# Side chains at the interface: a minibinder for a bacterial UPF0102 protein

Our target is E2O60_00695, a bacterial protein of the UPF0102 family. The site combines one face of a helix with the edge of a neighboring β-sheet and nearby loops.

Target sequence: MAVNWNQSKGLHYENLAKKYLVQHGLALLKQNYHCRFGEIDLIMLQQEVLCFIEVKYRNSMKFGGAGSAIPVKKQKKIVKTAMFYIAENDRFKQHPVRFDALLIQQQTDRQTTGINWIQSAFYSE

Starting minibinder, 72 residues: MNDDYQDYLAFRLFQRIKAALRRRGYRGEARYRRDRATGNVQLEFDDPETFEAFMELLLKVPDNDELGLDLD

Folding the sequences together gives this model.
């Protein structure tokens, strides 16, 4: 069944993103946070900034590379989930919040292969 | 400052992994780019096999690694 391979590859890239961000000085608070409103791939702390990070893996062997943008519907779910996390973890109530994306693109025809960490990929407002 | 120091460490780690890949025979080009205005960081590779090897080596780096570990 290909599902196990795809799930393992997704976890692999999520762990890569975590490792990459730790090497940039972020501290992991939670991986794969889930609540009734949705999920957040990585919750990390960059000094005083509470970062909610969406990890996107793109393998563009299929037609056309997907855009790097996080759809507005998913942005709203992430914000709601982040607010629930803060409600459960009162110590972060006074911390500034940031929503990032970490894009991993393995292969595309004539497109960039690599890692792109986009800080403030969207805002809660 | 701490942000500049962390950026320096991240760049040095990138260079260490790149050097290790060259020693292993990977010839793909790799670039590290930081946009100071946004804080965005981009790694670019012209060769998917070199990028996959880079990812494998990065996963082996300890979370608290500073600039002294042998990646070979």
């Amino acid at each position: 069944m290909a599902v196990n391979w795809n799930q393992s590859k997704g976890l692999h890239y999520e762990n890569l993103a975590k490792k990459y961000l730790v090497q940039h000085g972020l501290a992991l608070l939670k991986q794969n946070y889930h609540c009734r409103f949705g999920e957040i791939d990585l919750i990390m702390l960059q000094q005083e900034v509470l970062c909610f990070i969406e990890v996107k893996y793109r393998n563009s062997m299929k037609f056309g590379g997907a855009g790097s943008a996080i759809p507005v519907k998913k942005q709203k779910k992430i914000v709601k989930t982040a607010m629930f996390y803060i409600a459960e973890n009162d110590r972060f109530k006074q911390h500034p919040v940031r929503f990032d994306a970490l894009l991993i693109q393995q292969q595309t025809d004539r497109q960039t292969t690599g890692i792109n960490w986009i800080q403030s990929a969207f805002y809660s407002e | 400052m701490n942000d500049d120091y962390q950026d320096y460490l991240a760049f040095r780690l990138f260079q260490r992994i790149k050097a290790a890949l060259r020693r292993r025979g990977y010839r793909g080009e790799a670039r590290y780019r930081r946009d100071r205005a946004t804080g965005n960081v981009q790694l670019e590779f012209d060769d998917p096999e070199t990028f996959e090897a880079f990812m494998e080596l990065l996963l082996k780096v300890p979370d608290n690694d500073e600039l002294g570990l042998d990646l070979d």

The binder's second strand pairs with the target's backbone at Thr113, Ile115 and Trp117. Its second helix lies against the target's Leu16, Lys19 and Tyr20, while its first helix meets Gln23 through Gly25. None of these binders has been made or assayed; all structures and binding effects are computed.

Each step makes a mutation in the working design, meaning the best binder so far.

## Step 1: M55F

Is this binder improved by M55F? It appears not; predicted binding worsens. Met55, in the binder's second helix, rests against the target's Tyr13 and Leu16. With phenylalanine there, no reliable bound arrangement emerges. A rigid ring may fit less easily than a flexible chain.

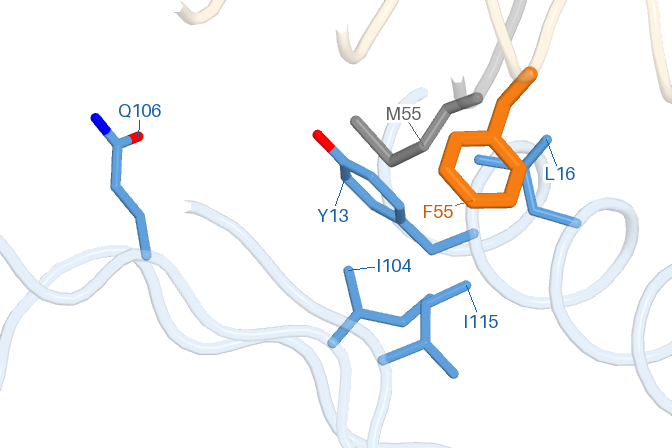
M55F near target Tyr13, Leu16 and Ile115, with the old side chain gray, the new one orange and target residues blue. In every panel, a dashed line is a polar contact in that particular model; the text follows the consensus of the predictions, so the two can differ.

## Step 2: F45H

Does the F45H variant bind more tightly than the working design? No; binding is predicted to be weaker. Phe45, on the binder's second strand, makes a backbone hydrogen bond with target Thr113 and leans on Gly114. The variant cannot be placed with confidence. Histidine offers the same backbone, so its smaller, more polar ring is the likely difficulty.

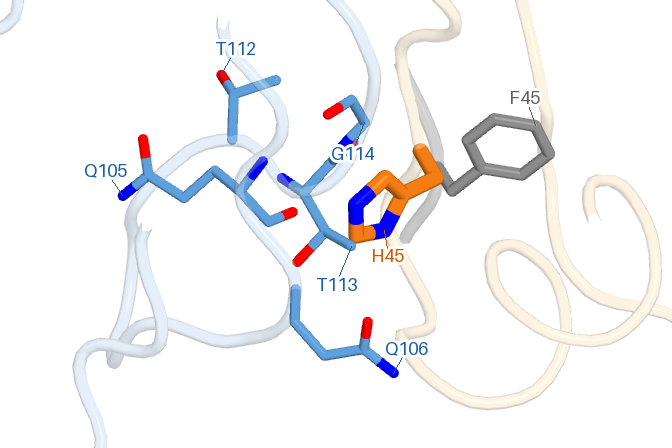
F45H laid onto the earlier design's pose, near target Gln106, Thr113 and Gly114.

## Step 3: E44L

Should we expect E44L to raise affinity or lower it? It is expected to raise it, and Leu44 joins the working design. On the binder's second strand, Glu44 only grazes target Thr113. Leucine grazes Thr112 and Thr113, while binder Phe45 loses its packing against target Gly114. These contacts hardly explain the gain; perhaps leucine suits the strand better than a charged glutamate does.

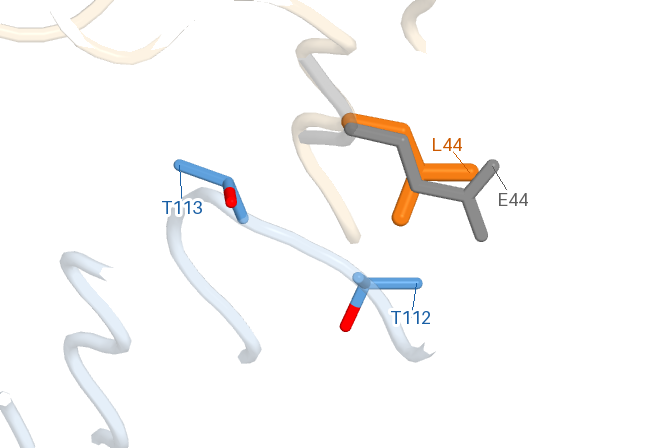
E44L beside target Thr112 and Thr113.

## Step 4: L58I

Does L58I enhance binding? No, it sharply reduces predicted binding. Leu58, in the binder's second helix, nestles among the target's Leu16, Lys19 and Tyr20, whereas the isoleucine variant finds no convincing placement. The two residues are equal in size, so shape probably matters: isoleucine branches right next to the backbone.

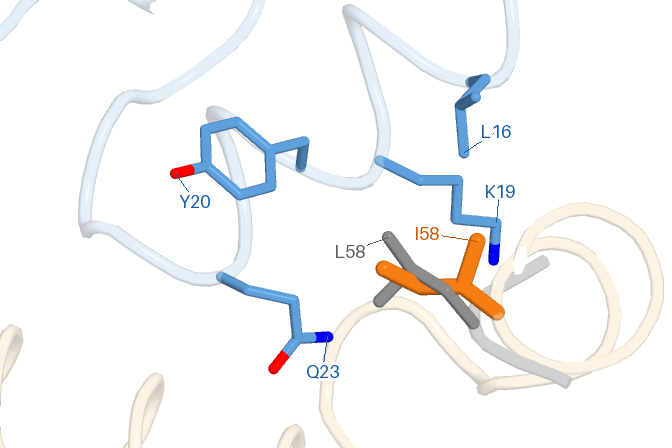
L58I among target Leu16, Lys19, Tyr20 and Gln23.

## Step 5: L58W

Which binds more strongly, the L58W variant or the working design? The working design, by a wide predicted margin. Leucine's fit against target Leu16, Lys19 and Tyr20 gives way to a complex too uncertain to read. Tryptophan's double ring may be too bulky here.

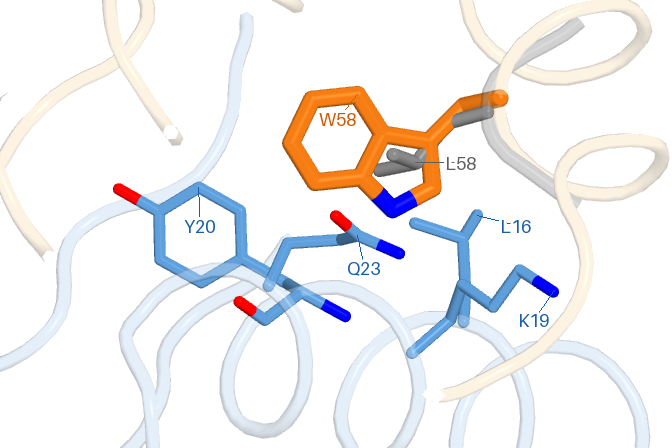
L58W facing target Leu16, Lys19, Tyr20 and Gln23.

## Step 6: L43A

Is the binder improved by L43A? It appears not; predicted binding hardly changes, so leucine stays. On the second strand, Leu43 touches target Tyr20 and Ile115. Alanine gives up that packing but keeps the backbone hydrogen bond with Ile115. Meanwhile, the backbone of binder Val41 gains a hydrogen bond to target Tyr20, and binder Phe45 again meets target Gly114, which may compensate.

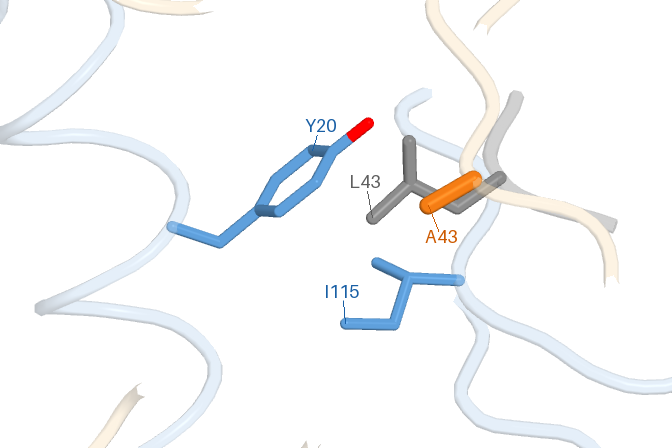
L43A next to target Tyr20 and Ile115.

## Step 7: Q42M

Does the Q42M variant hold the target more tightly? No; modelled binding is far weaker. Gln42, on the binder's second strand, lies against target Asn116, and with methionine the binder's position becomes uncertain. An amide may suit this polar neighbor better, although that contact alone does not explain so large a loss.

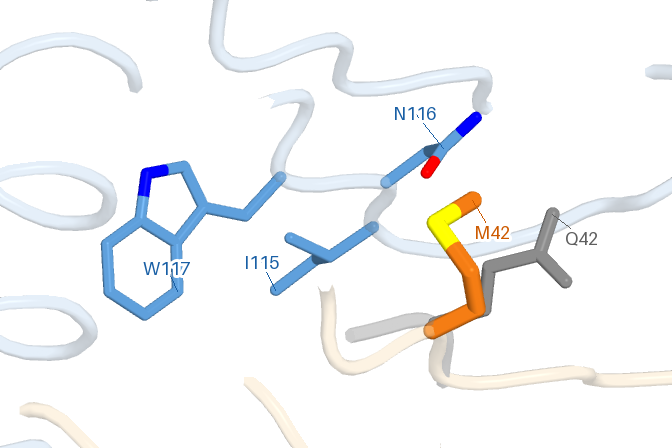
Q42M laid onto the earlier design's pose, near target Ile115, Asn116 and Trp117.

## Step 8: L59V

Is L59V expected to enhance affinity or reduce it? The expectation is a large reduction. Leu59 reaches from the binder's second helix to target Leu16; the valine variant has no dependable bound structure. Valine is shorter and β-branched, so it may both fall short of the target and unsettle the helix.

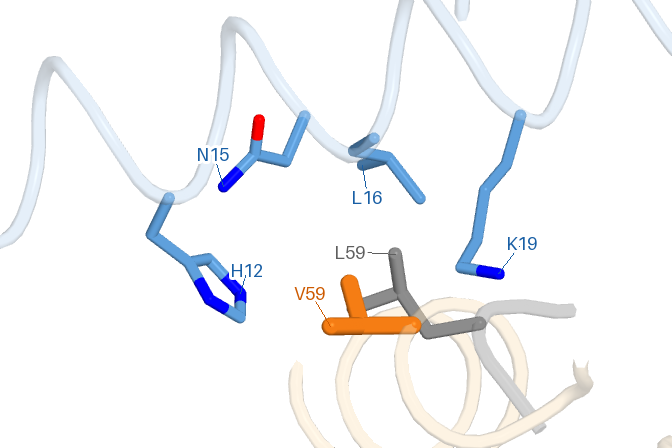
L59V opposite target His12, Asn15, Leu16 and Lys19.

## Step 9: F45D

Does F45D strengthen binding? No, computed binding falls steeply. Binder Phe45 pairs its backbone with target Thr113, but with aspartate we cannot say where the binder sits. A small, charged residue that is poor at forming strands plausibly undermines this end of the pairing.

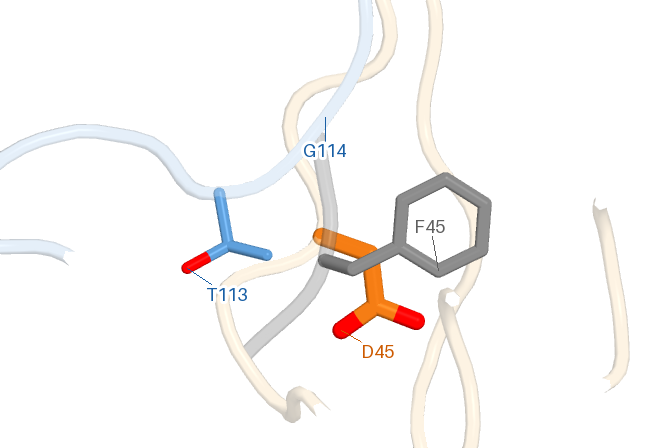
F45D laid onto the earlier design's pose, beside target Thr113 and Gly114.

## Step 10: F54Y

Set F54Y against the working design: which binds more strongly? The variant is predicted to, and we carry Tyr54 forward. Neither ring at this position in the second helix keeps steady contact with the target, and a hydrogen bond from binder Tyr32 to target His24 is lost. The contacts leave this gain unexplained.

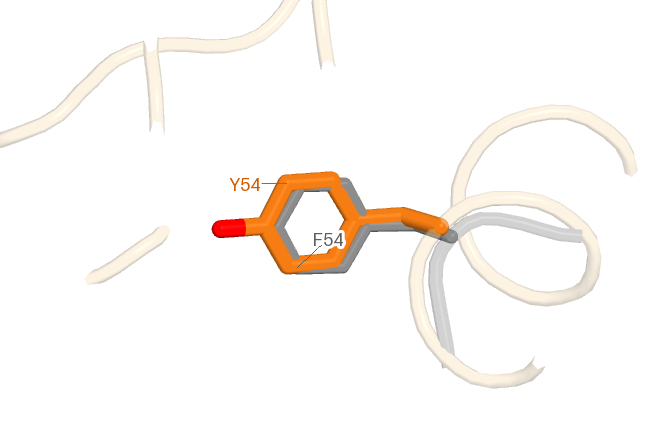
F54Y, with no target residue close enough to be drawn.

## Step 11: V41T

Is the binder improved by V41T? The prediction says so, and Thr41 enters the working design. On the second strand, Val41 touches target His24 and Trp117 and pairs with the Trp117 backbone. Threonine gives up His24, keeps both Trp117 interactions and adds a hydrogen bond to target Tyr20. Binder Tyr32 also regains its bond to His24. The benefit probably comes from adding a hydroxyl while keeping valine's compact shape.

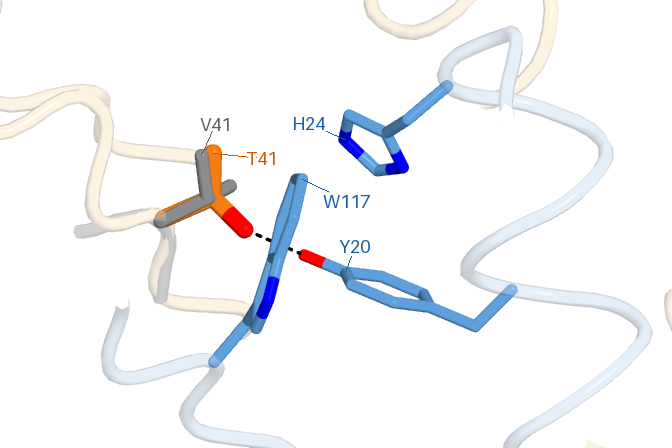
V41T among target Tyr20, His24 and Trp117.

## Step 12: L43M

Does the L43M variant bind more tightly? No, predicted binding is essentially unchanged, and we keep leucine. Methionine preserves the contact with target Tyr20 and the backbone bond with Ile115, but loses the packing against Ile115. As with alanine, the strand pairing survives, suggesting that it matters more here than the side chain.

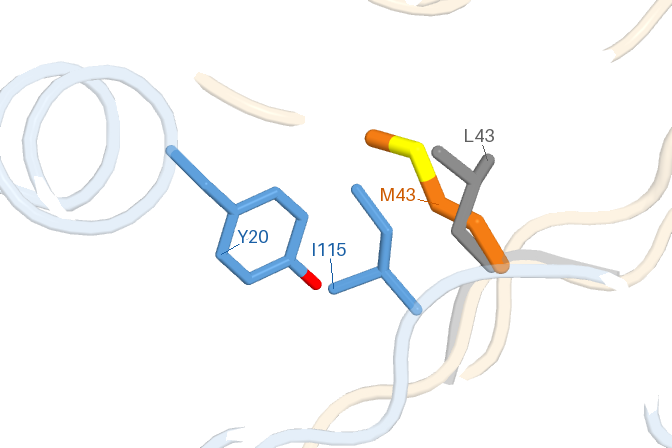
L43M beside target Tyr20 and Ile115.

## Step 13: N2S

Would we expect N2S to raise affinity or lower it? It is expected to do neither, so Asn2 remains. In this loop at the binder's amino terminus, asparagine and serine both merely brush target Gln47, so there seems little to gain or lose.

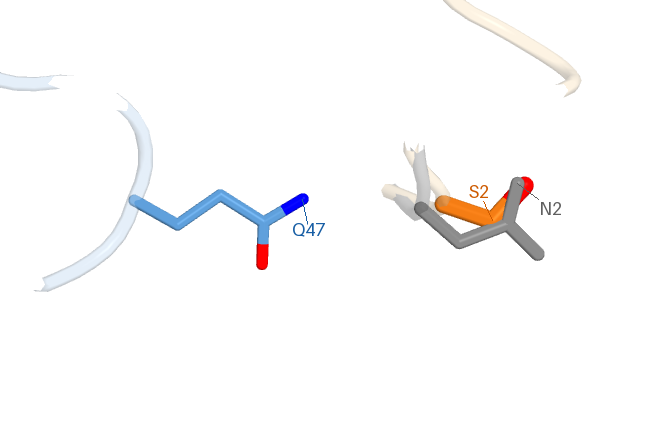
N2S near target Gln47.

## Step 14: L59G

Does L59G enhance binding? No, it reduces modelled binding. Binder Leu59 now rests on target Asn15 and Leu16, whereas glycine only skims Leu16 and Lys19. Binder Leu58 also loses Leu16, and contact with target Ile115 passes from binder Phe51 to Met55. Taken with valine, this suggests that the position needs leucine's reach and its preference for helices.

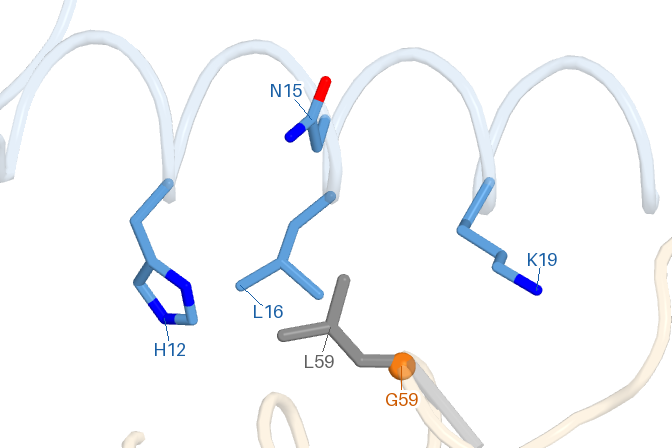
L59G facing target His12, Asn15, Leu16 and Lys19.

## Step 15: F45Y

Which binds more strongly, F45Y or the working design? The prediction favors the working design. Tyrosine keeps the backbone bond with target Thr113 but loses the packing that Phe45 now makes there. Binder Leu44 picks up target Gln111, while binder Leu43 stops packing against target Ile115. Histidine, aspartate and tyrosine all add polarity, which this position seems to dislike.

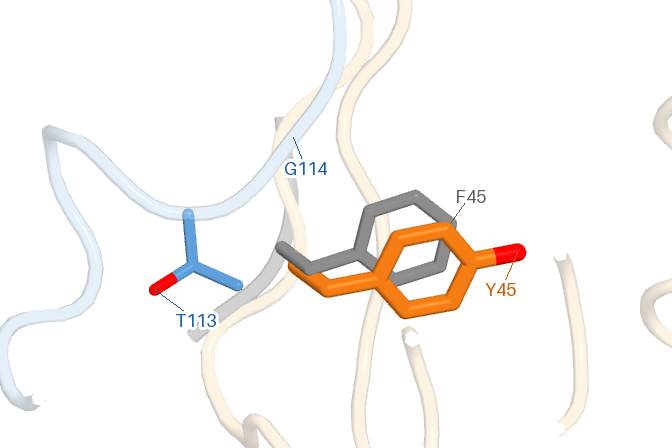
F45Y alongside target Thr113 and Gly114.

## Step 16: Q6A

Is the binder improved by Q6A? Apparently not; computed binding stays level, and glutamine is retained. Gln6, in the first helix, lies against target Gly25, while alanine makes only glancing contact with Gln23, His24 and Gly25. That packing seems to contribute little.

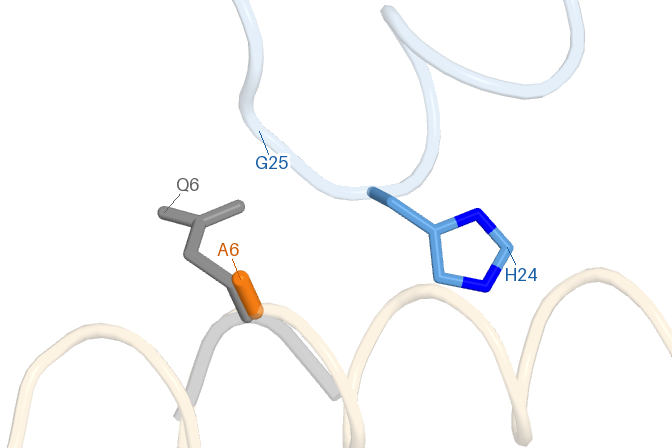
Q6A near target His24 and Gly25.

## Step 17: L58W

With Tyr54 and Thr41 now in the binder, does L58W give tighter binding? No; predicted binding is again far weaker. This time we can read the contacts: tryptophan keeps leucine's target partners, Leu16, Lys19 and Tyr20, and adds Gln23 and Ile115. Touching more residues need not mean fitting better, and the large ring may crowd the interface.

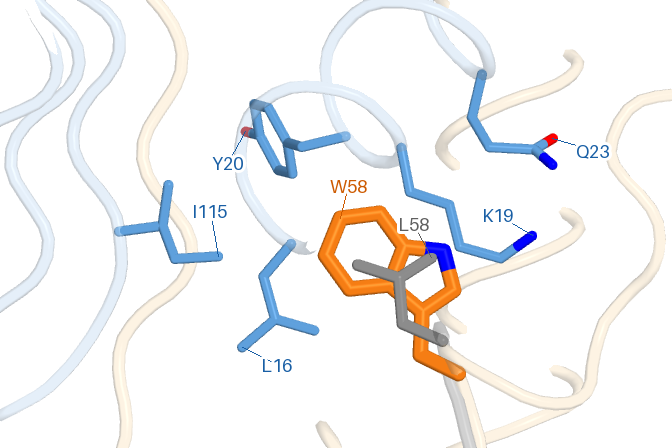
L58W among target Leu16, Lys19, Tyr20, Gln23 and Ile115.

## Step 18: T41L

Is T41L expected to enhance affinity or reduce it? It is expected to reduce it greatly. Leucine keeps the interactions with target Trp117 and presses against Tyr20 and His24, but the hydrogen bond to Tyr20 disappears. Binder Phe51 also loses touch with target Gln106. Both the missing hydroxyl and the extra bulk probably count against it.

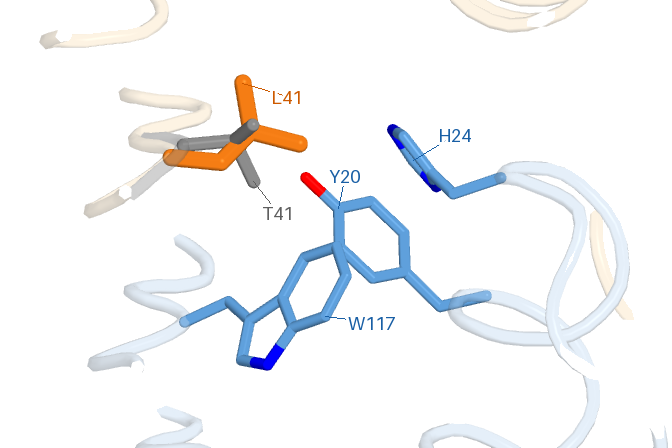
T41L next to target Tyr20, His24 and Trp117.

## Step 19: L58F

Does L58F enhance binding? No, predicted binding is about the same, so Leu58 stays. Phenylalanine keeps target Leu16, Lys19 and Tyr20 and also reaches Gln23. The site appears to accept a single ring, though neither tryptophan's bulk nor isoleucine's branching.

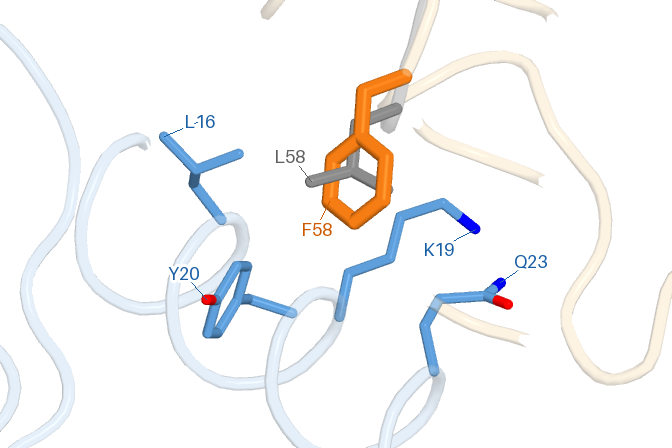
L58F against target Leu16, Lys19, Tyr20 and Gln23.

## The resulting design

The best design carries E44L, F54Y and V41T, and is predicted to bind far better than the starting one, with a confidently modelled interface.

Final sequence: MNDDYQDYLAFRLFQRIKAALRRRGYRGEARYRRDRATGNTQLLFDDPETFEAYMELLLKVPDNDELGLDLD

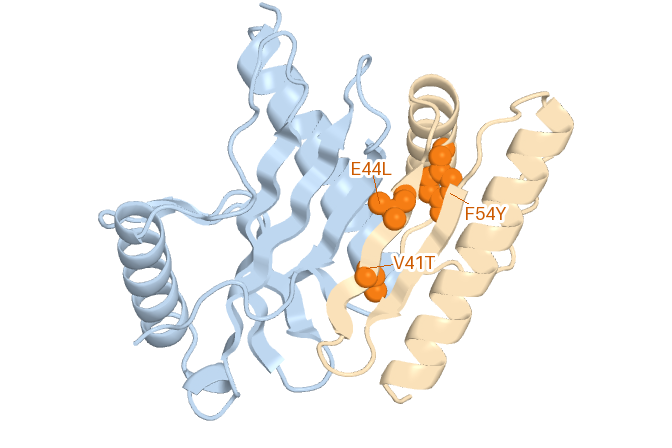
The whole final complex, with the target pale blue, the binder pale orange and the side chains changed by V41T, E44L and F54Y as orange spheres.

## What does this target want from a binder?

The predictions favor a strand that pairs binder positions 41, 43 and 45 with target Trp117, Ile115 and Thr113. Along it, they prefer a compact threonine at 41, hydrogen-bonded to target Tyr20, glutamine over methionine at 42, leucine over glutamate at 44, and nonpolar phenylalanine at 45. Position 43 tolerates alanine or methionine.

Against the target's helix, they favor hydrophobic side chains around Leu16: flexible methionine at binder position 55, leucine or phenylalanine at 58, and leucine at 59. Tyrosine is preferred at 54, for unclear reasons. Binder Phe51 packs broadly against the target's sheet and binder Asp63 forms a salt bridge with target Lys19, but no step tests either.

They disfavor leucine at 41, polar replacements at 45, phenylalanine at 55, tryptophan at 58, β-branching at 58 or 59, and glycine at 59. Across this interface, a side chain's shape and polarity appear to matter more than how many target residues it touches.